The target is the Rhizobium replication initiation protein RepC, possibly a single domain of it: SLNAGDLGTACPDAMEFIGDVRSDRDLIMGVSRMRGAFGVSASGWEEATREIGALCASATLVYVVQMQTRPAPGSDPIKNAGGYFRAMVRLIKAGQVDLPREIFKMKTVHL

The starting binder is a 122-residue nanobody: QVQLQESGGGLVQAGGSLRLSCAASGRSISTYNTGWFRQAPGKEREFVAAVSGKRGTPYNADSVKGRFTISRDNAKNTVSLQMNSLKPEDTAVYYCAAGEKSSIFVEDFDYWGQGTQVTVSS

Numbering is sequential along each chain, not by an antibody scheme. The target site comprises helix residues D13, E16, F17, R33, M34, A37, F38, V65, Q68, T69 and A81, and loop residues P12, I18, G19, G39, R70, I78 and K79. All structures and binding effects here come from computation, not experiment. The starting nanobody, which has no reliable placement on the target, is the first reference.

## Design 1: positions 105 and 107

Changing F to L at position 105 and E to T at 107, both in CDR3, gives a design predicted to bind far better. The binder now settles into place, with L105 against target R33 and M34, while T107 makes no lasting contact. Leucine's fit or the removal of a negative charge could be responsible. This becomes the reference.

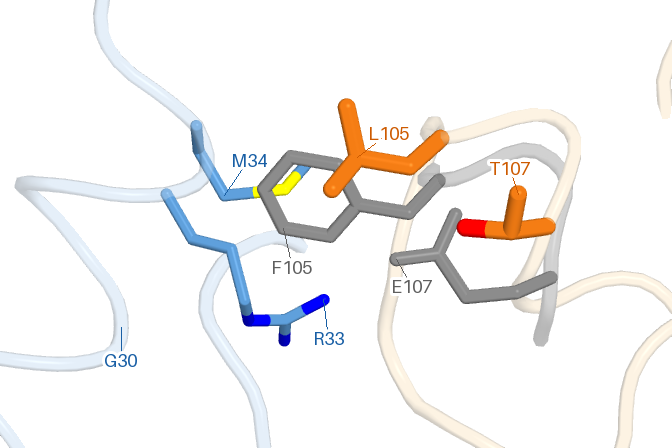
The changes at 105 and 107 near target G30, R33 and M34, with old side chains gray, new ones orange and target residues blue. Only one of the repeated predictions is pictured each time, with dashes for its possible hydrogen bonds; the description keeps to bonds found in a majority of the models.

## Design 2: positions 102 and 105

With S to Y at CDR3 position 102 and L back to F at 105, predicted binding is worse. S102 hydrogen-bonds to the backbone of target E16 and pairs backbones with G19; tyrosine only rests against E16 and F17. F105 keeps target M34 but loses R33, and binder S52 and K54 lose contacts as T57 gains one. Either larger ring may fit poorly, and neither is kept.

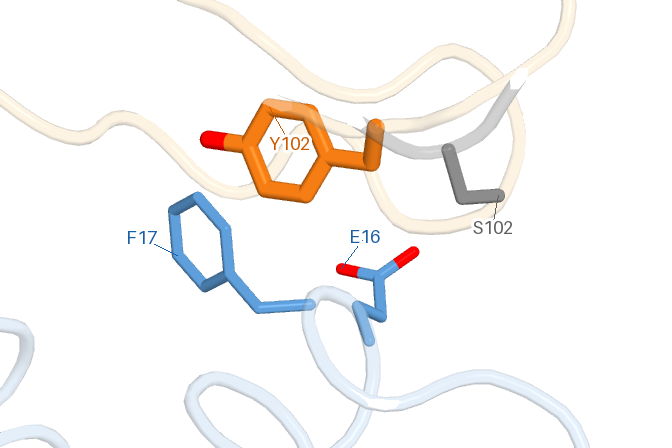
S to Y at 102 beside target E16 and F17, with the old binder overlaid on the new pose.

## Design 3: position 104

I to L at CDR3 position 104 is predicted to bind better. Both isomers touch target F17, M34, A37 and F38, so leucine's different branching may simply suit this hydrophobic patch. Binder G53 gains a backbone hydrogen bond to target E16, while S102 lets go of G19. The reference now carries L104.

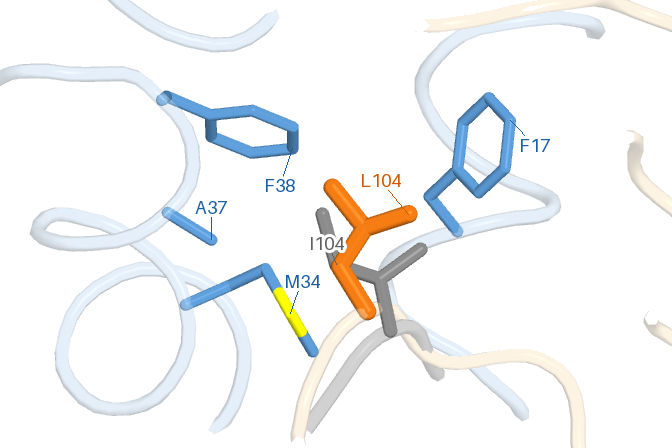
I to L at 104 among target F17, M34, A37 and F38.

## Design 4: position 104

L to Y at position 104 makes predicted binding far worse. Tyrosine keeps target F17 and M34 and adds a backbone hydrogen bond with F17, but loses A37 and F38. Despite new contacts elsewhere, binder G53 and K54 lose their bonds to target E16. The ring is probably too bulky for the patch, and leucine stays.

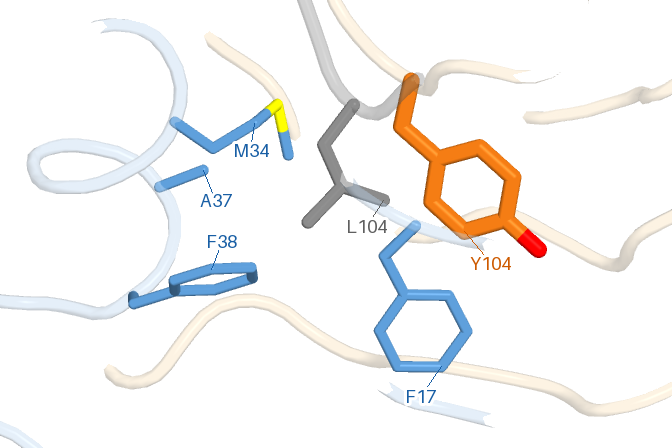
L to Y at 104 among target F17, M34, A37 and F38.

## Design 5: positions 58 and 109

P to R at CDR2 position 58, with F to W at CDR3 position 109, leaves predicted binding about the same. Either residue at 58 only grazes target T69, and neither ring at 109 engages the target. Binder S102 regains target G19 while G53 and K54 release E16. The reference is unchanged.

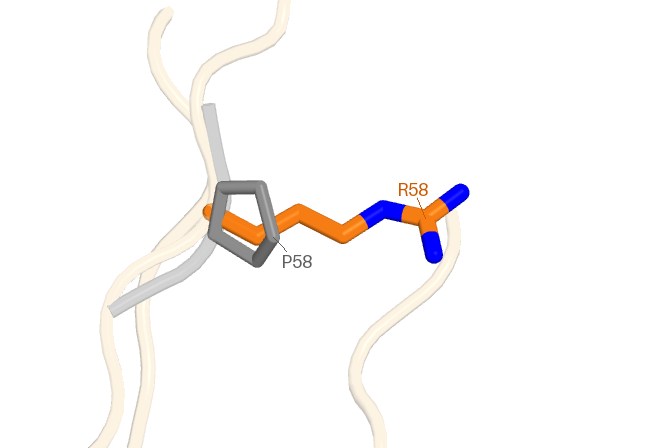
P to R at 58, with no target residue close enough to draw.

## Design 6: position 57

After T to S at CDR2 position 57, the design is predicted to bind about as well. Serine retains the hydrogen bond to target D13 and the contact with F17. Both it and binder Y59 lose target T69, suggesting that the hydroxyl matters more than threonine's methyl. The reference keeps T57.

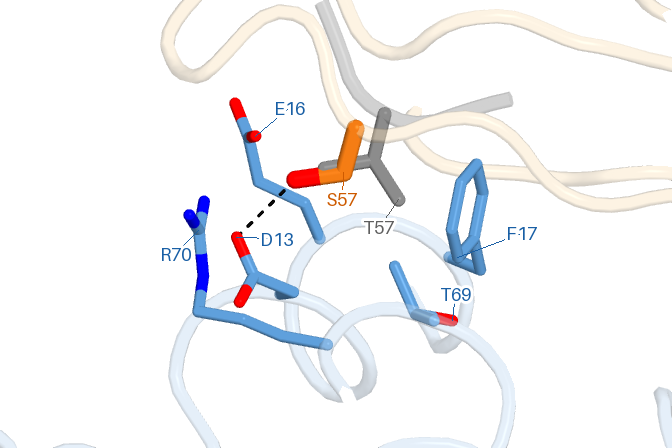
T to S at 57 near target D13, E16, F17, T69 and R70.

## Design 7: positions 31, 58 and 99

This design combines T to S at CDR1 position 31, P to R at 58 and G to S at CDR3 position 99, and is predicted to bind better. Positions 31 and 99 make no stable target contact before or after, and 58 still only brushes T69. Binder S102 regains target G19, but it also does so in design 5, so the contacts do not explain the gain. All three changes enter the reference.

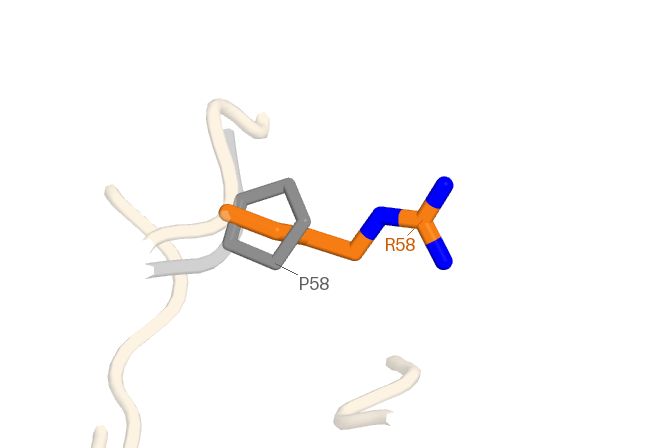
P to R at 58, with no target residue within drawing range.

## Design 8: position 109

F to W at position 109, now alone, makes little difference to predicted binding. Neither side chain holds on to the target, consistent with a position outside the interface. F109 remains.

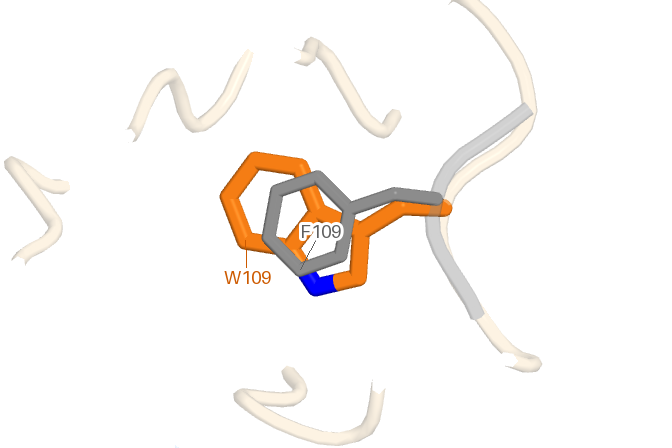
F to W at 109, with no target residue near enough to show.

## Design 9: positions 52, 54 and 102

S to L at 52 and K to S at 54 in CDR2, plus S to V at 102, yield far worse predicted binding. The binder no longer has a dependable placement. In the reference, S52 hydrogen-bonds to target E16, K54 skims that residue, and S102 sits close against G19. Replacing small polar serines with hydrophobic residues may disrupt this edge of the site. The reference stands.

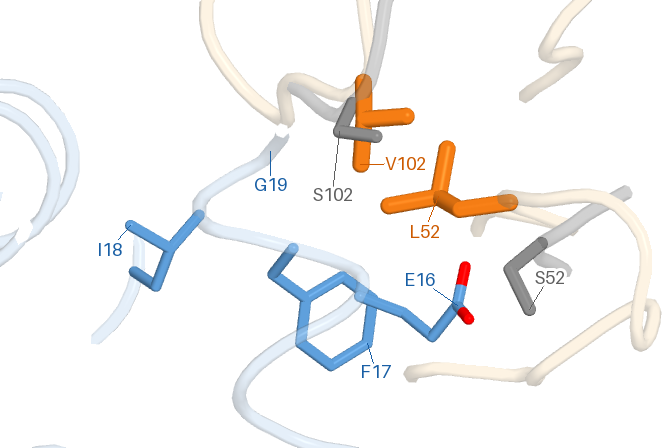
S to L at 52 and S to V at 102 near target E16, F17, I18 and G19.

## Design 10: positions 52, 54 and 102

Here S to L at 52 and S to V at 102 accompany K to R at 54, and the design is predicted to bind far worse. Its placement is again uncertain. Keeping a positive charge at 54 does not help, which points to the shared changes without separating them. None is kept.

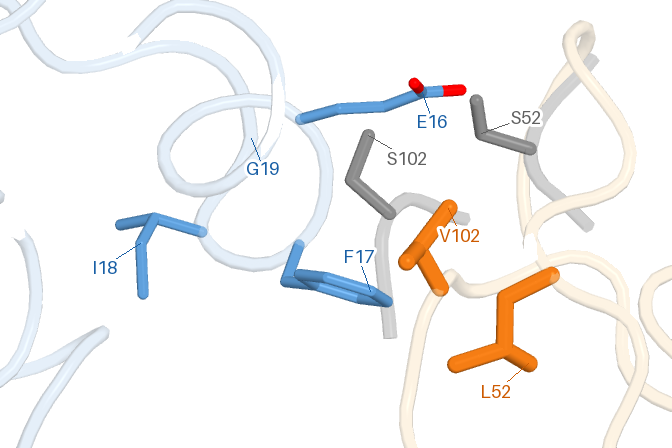
S to V at 102 and S to L at 52 beside target E16, F17, I18 and G19.

## Design 11: positions 57 and 104

Predicted binding is far worse with T to K at 57 and L back to I at 104. Lysine trades the hydrogen bond to target D13 for a salt bridge, loses T69 and brings positive charge near R70. I104 keeps leucine's contacts, though design 3 favors leucine. Repulsion from R70 may add to that cost. Both changes are dropped.

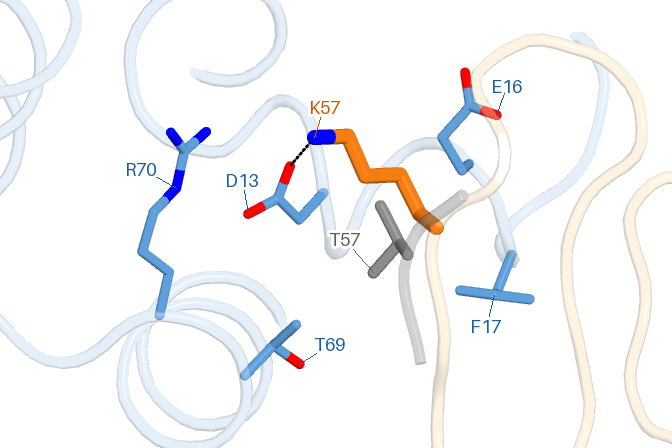
T to K at 57 near target D13, E16, F17, T69 and R70.

## Design 12: position 59

Y to S at CDR2 position 59 is predicted to bind far worse. Tyrosine spans target F17, F38, V65, Q68 and T69 and hydrogen-bonds to Q68, whereas serine reaches only F17. Binder T57 also loses target T69. This lone change suggests that the ring is an anchor, and Y59 stays.

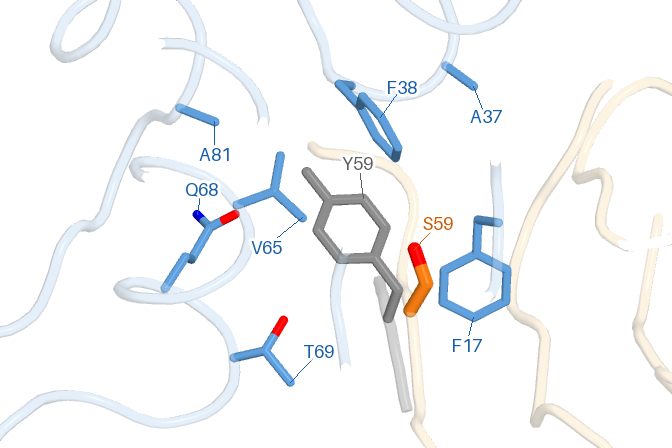
Y to S at 59 facing target F17, F38, V65, Q68 and T69.

## Design 13: positions 59 and 103

Pairing Y to R at 59 with S to D at CDR3 position 103 leads to far worse predicted binding, with no convincing placement. The tyrosine ring is gone, and a charge replaces S103, which lightly touches target F17, R33 and M34. Losing tyrosine could suffice, though aspartate may contribute. The reference holds.

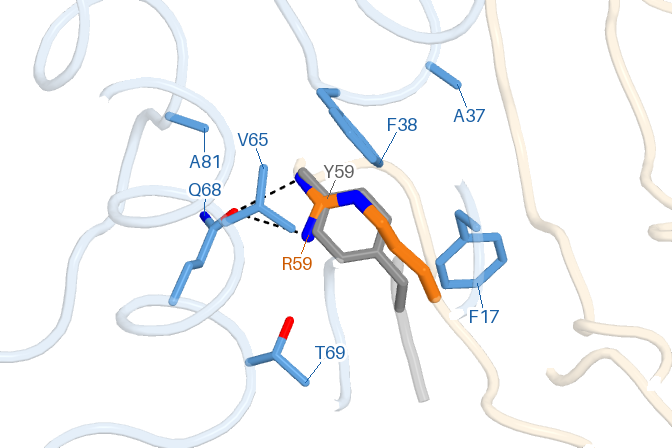
Y to R at 59 facing target F17, F38, V65, Q68 and T69.

## Design 14: positions 57, 102 and 103

The changes are T to R at 57, S to V at 102 and S to G at 103; the prediction is far worse binding. Like lysine, R57 forms a salt bridge with target D13 but approaches R70. Binder R55 switches its salt bridge from target D13 to E16. V102 adds contact with target I18 but loses the backbone bond to G19, while G103 remains peripheral. No single change can be blamed, and none carries forward.

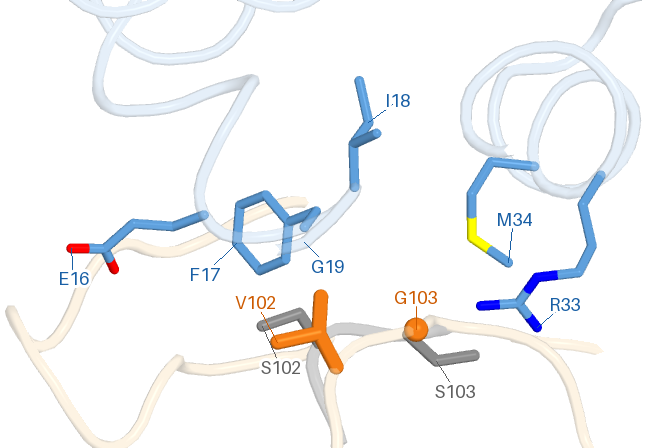
S to V at 102 and S to G at 103 near target E16, F17, I18, G19, R33 and M34.

## Design 15: position 103

With S to F at position 103 alone, the design is predicted to bind far worse. The ring makes only marginal contact with target F17 and M34, and neighboring binder S102 loses its packing against F17 and G19. The added bulk may displace the loop. S103 is retained.

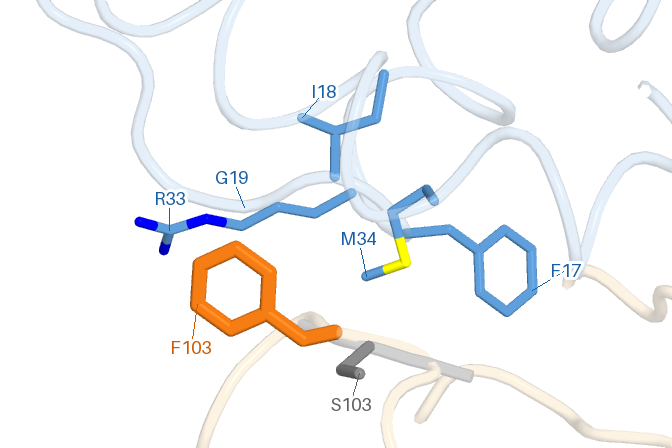
S to F at 103 near target F17, I18, G19, R33 and M34.

## Design 16: positions 54 and 103

K to S at 54 with S to T at 103 leaves predicted binding essentially level. S54 hydrogen-bonds to target E16, which lysine only skims, and T103 stays in light contact much as serine does. Both small polar residues appear tolerated, but the reference does not change.

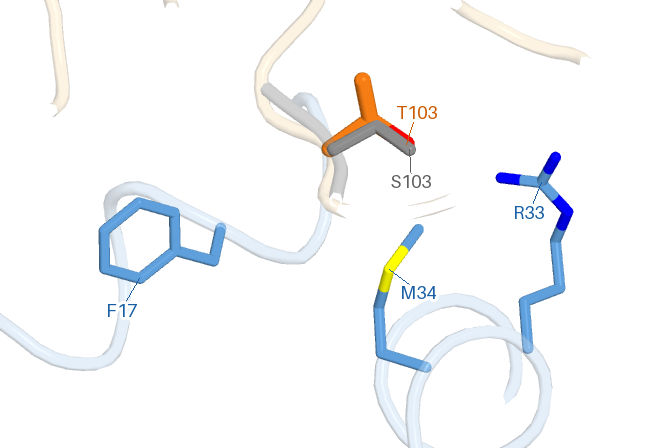
S to T at 103 near target F17, R33 and M34.

## What the target favors

Design 7 is the best overall and is predicted to bind far better than the start, with a confidently modelled interface. It carries S31, R58, S99, L104, L105 and T107: QVQLQESGGGLVQAGGSLRLSCAASGRSISSYNTGWFRQAPGKEREFVAAVSGKRGTRYNADSVKGRFTISRDNAKNTVSLQMNSLKPEDTAVYYCAASEKSSLLVTDFDYWGQGTQVTVSS

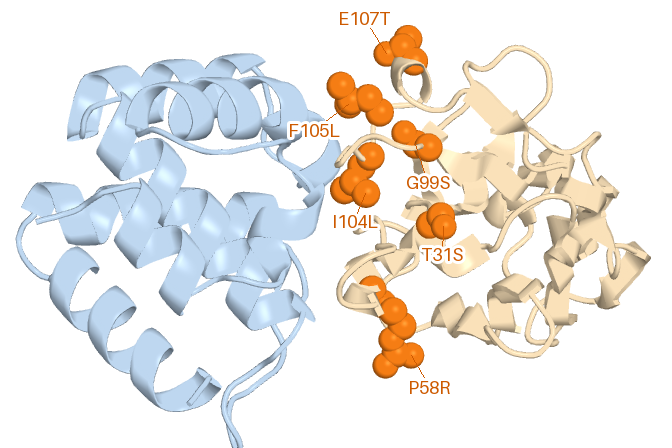
The final complex, with the target pale blue, the binder pale orange and side chains that differ from the start as orange spheres.

The predictions favor hydrophobic packing around target F17, with tyrosine at binder position 59 reaching F38, V65 and Q68, and leucine at 104 meeting A37 and F38. Leucine at 105 covers target R33 and M34, though that change is never tested alone.

Around this core they favor small hydroxyl side chains on the binder: S52 for target E16, threonine or serine at 57 for D13, S102 beside G19, and serine or threonine at 103. Binder R55 and D108 form salt bridges with target D13 and R33 respectively, but neither is varied.

The models argue against shrinking Y59 or placing aromatic rings at 103 or 104. On evidence from combined changes only, they also disfavor long positive side chains at 57, near target R70, and larger hydrophobic residues at 52 and 102.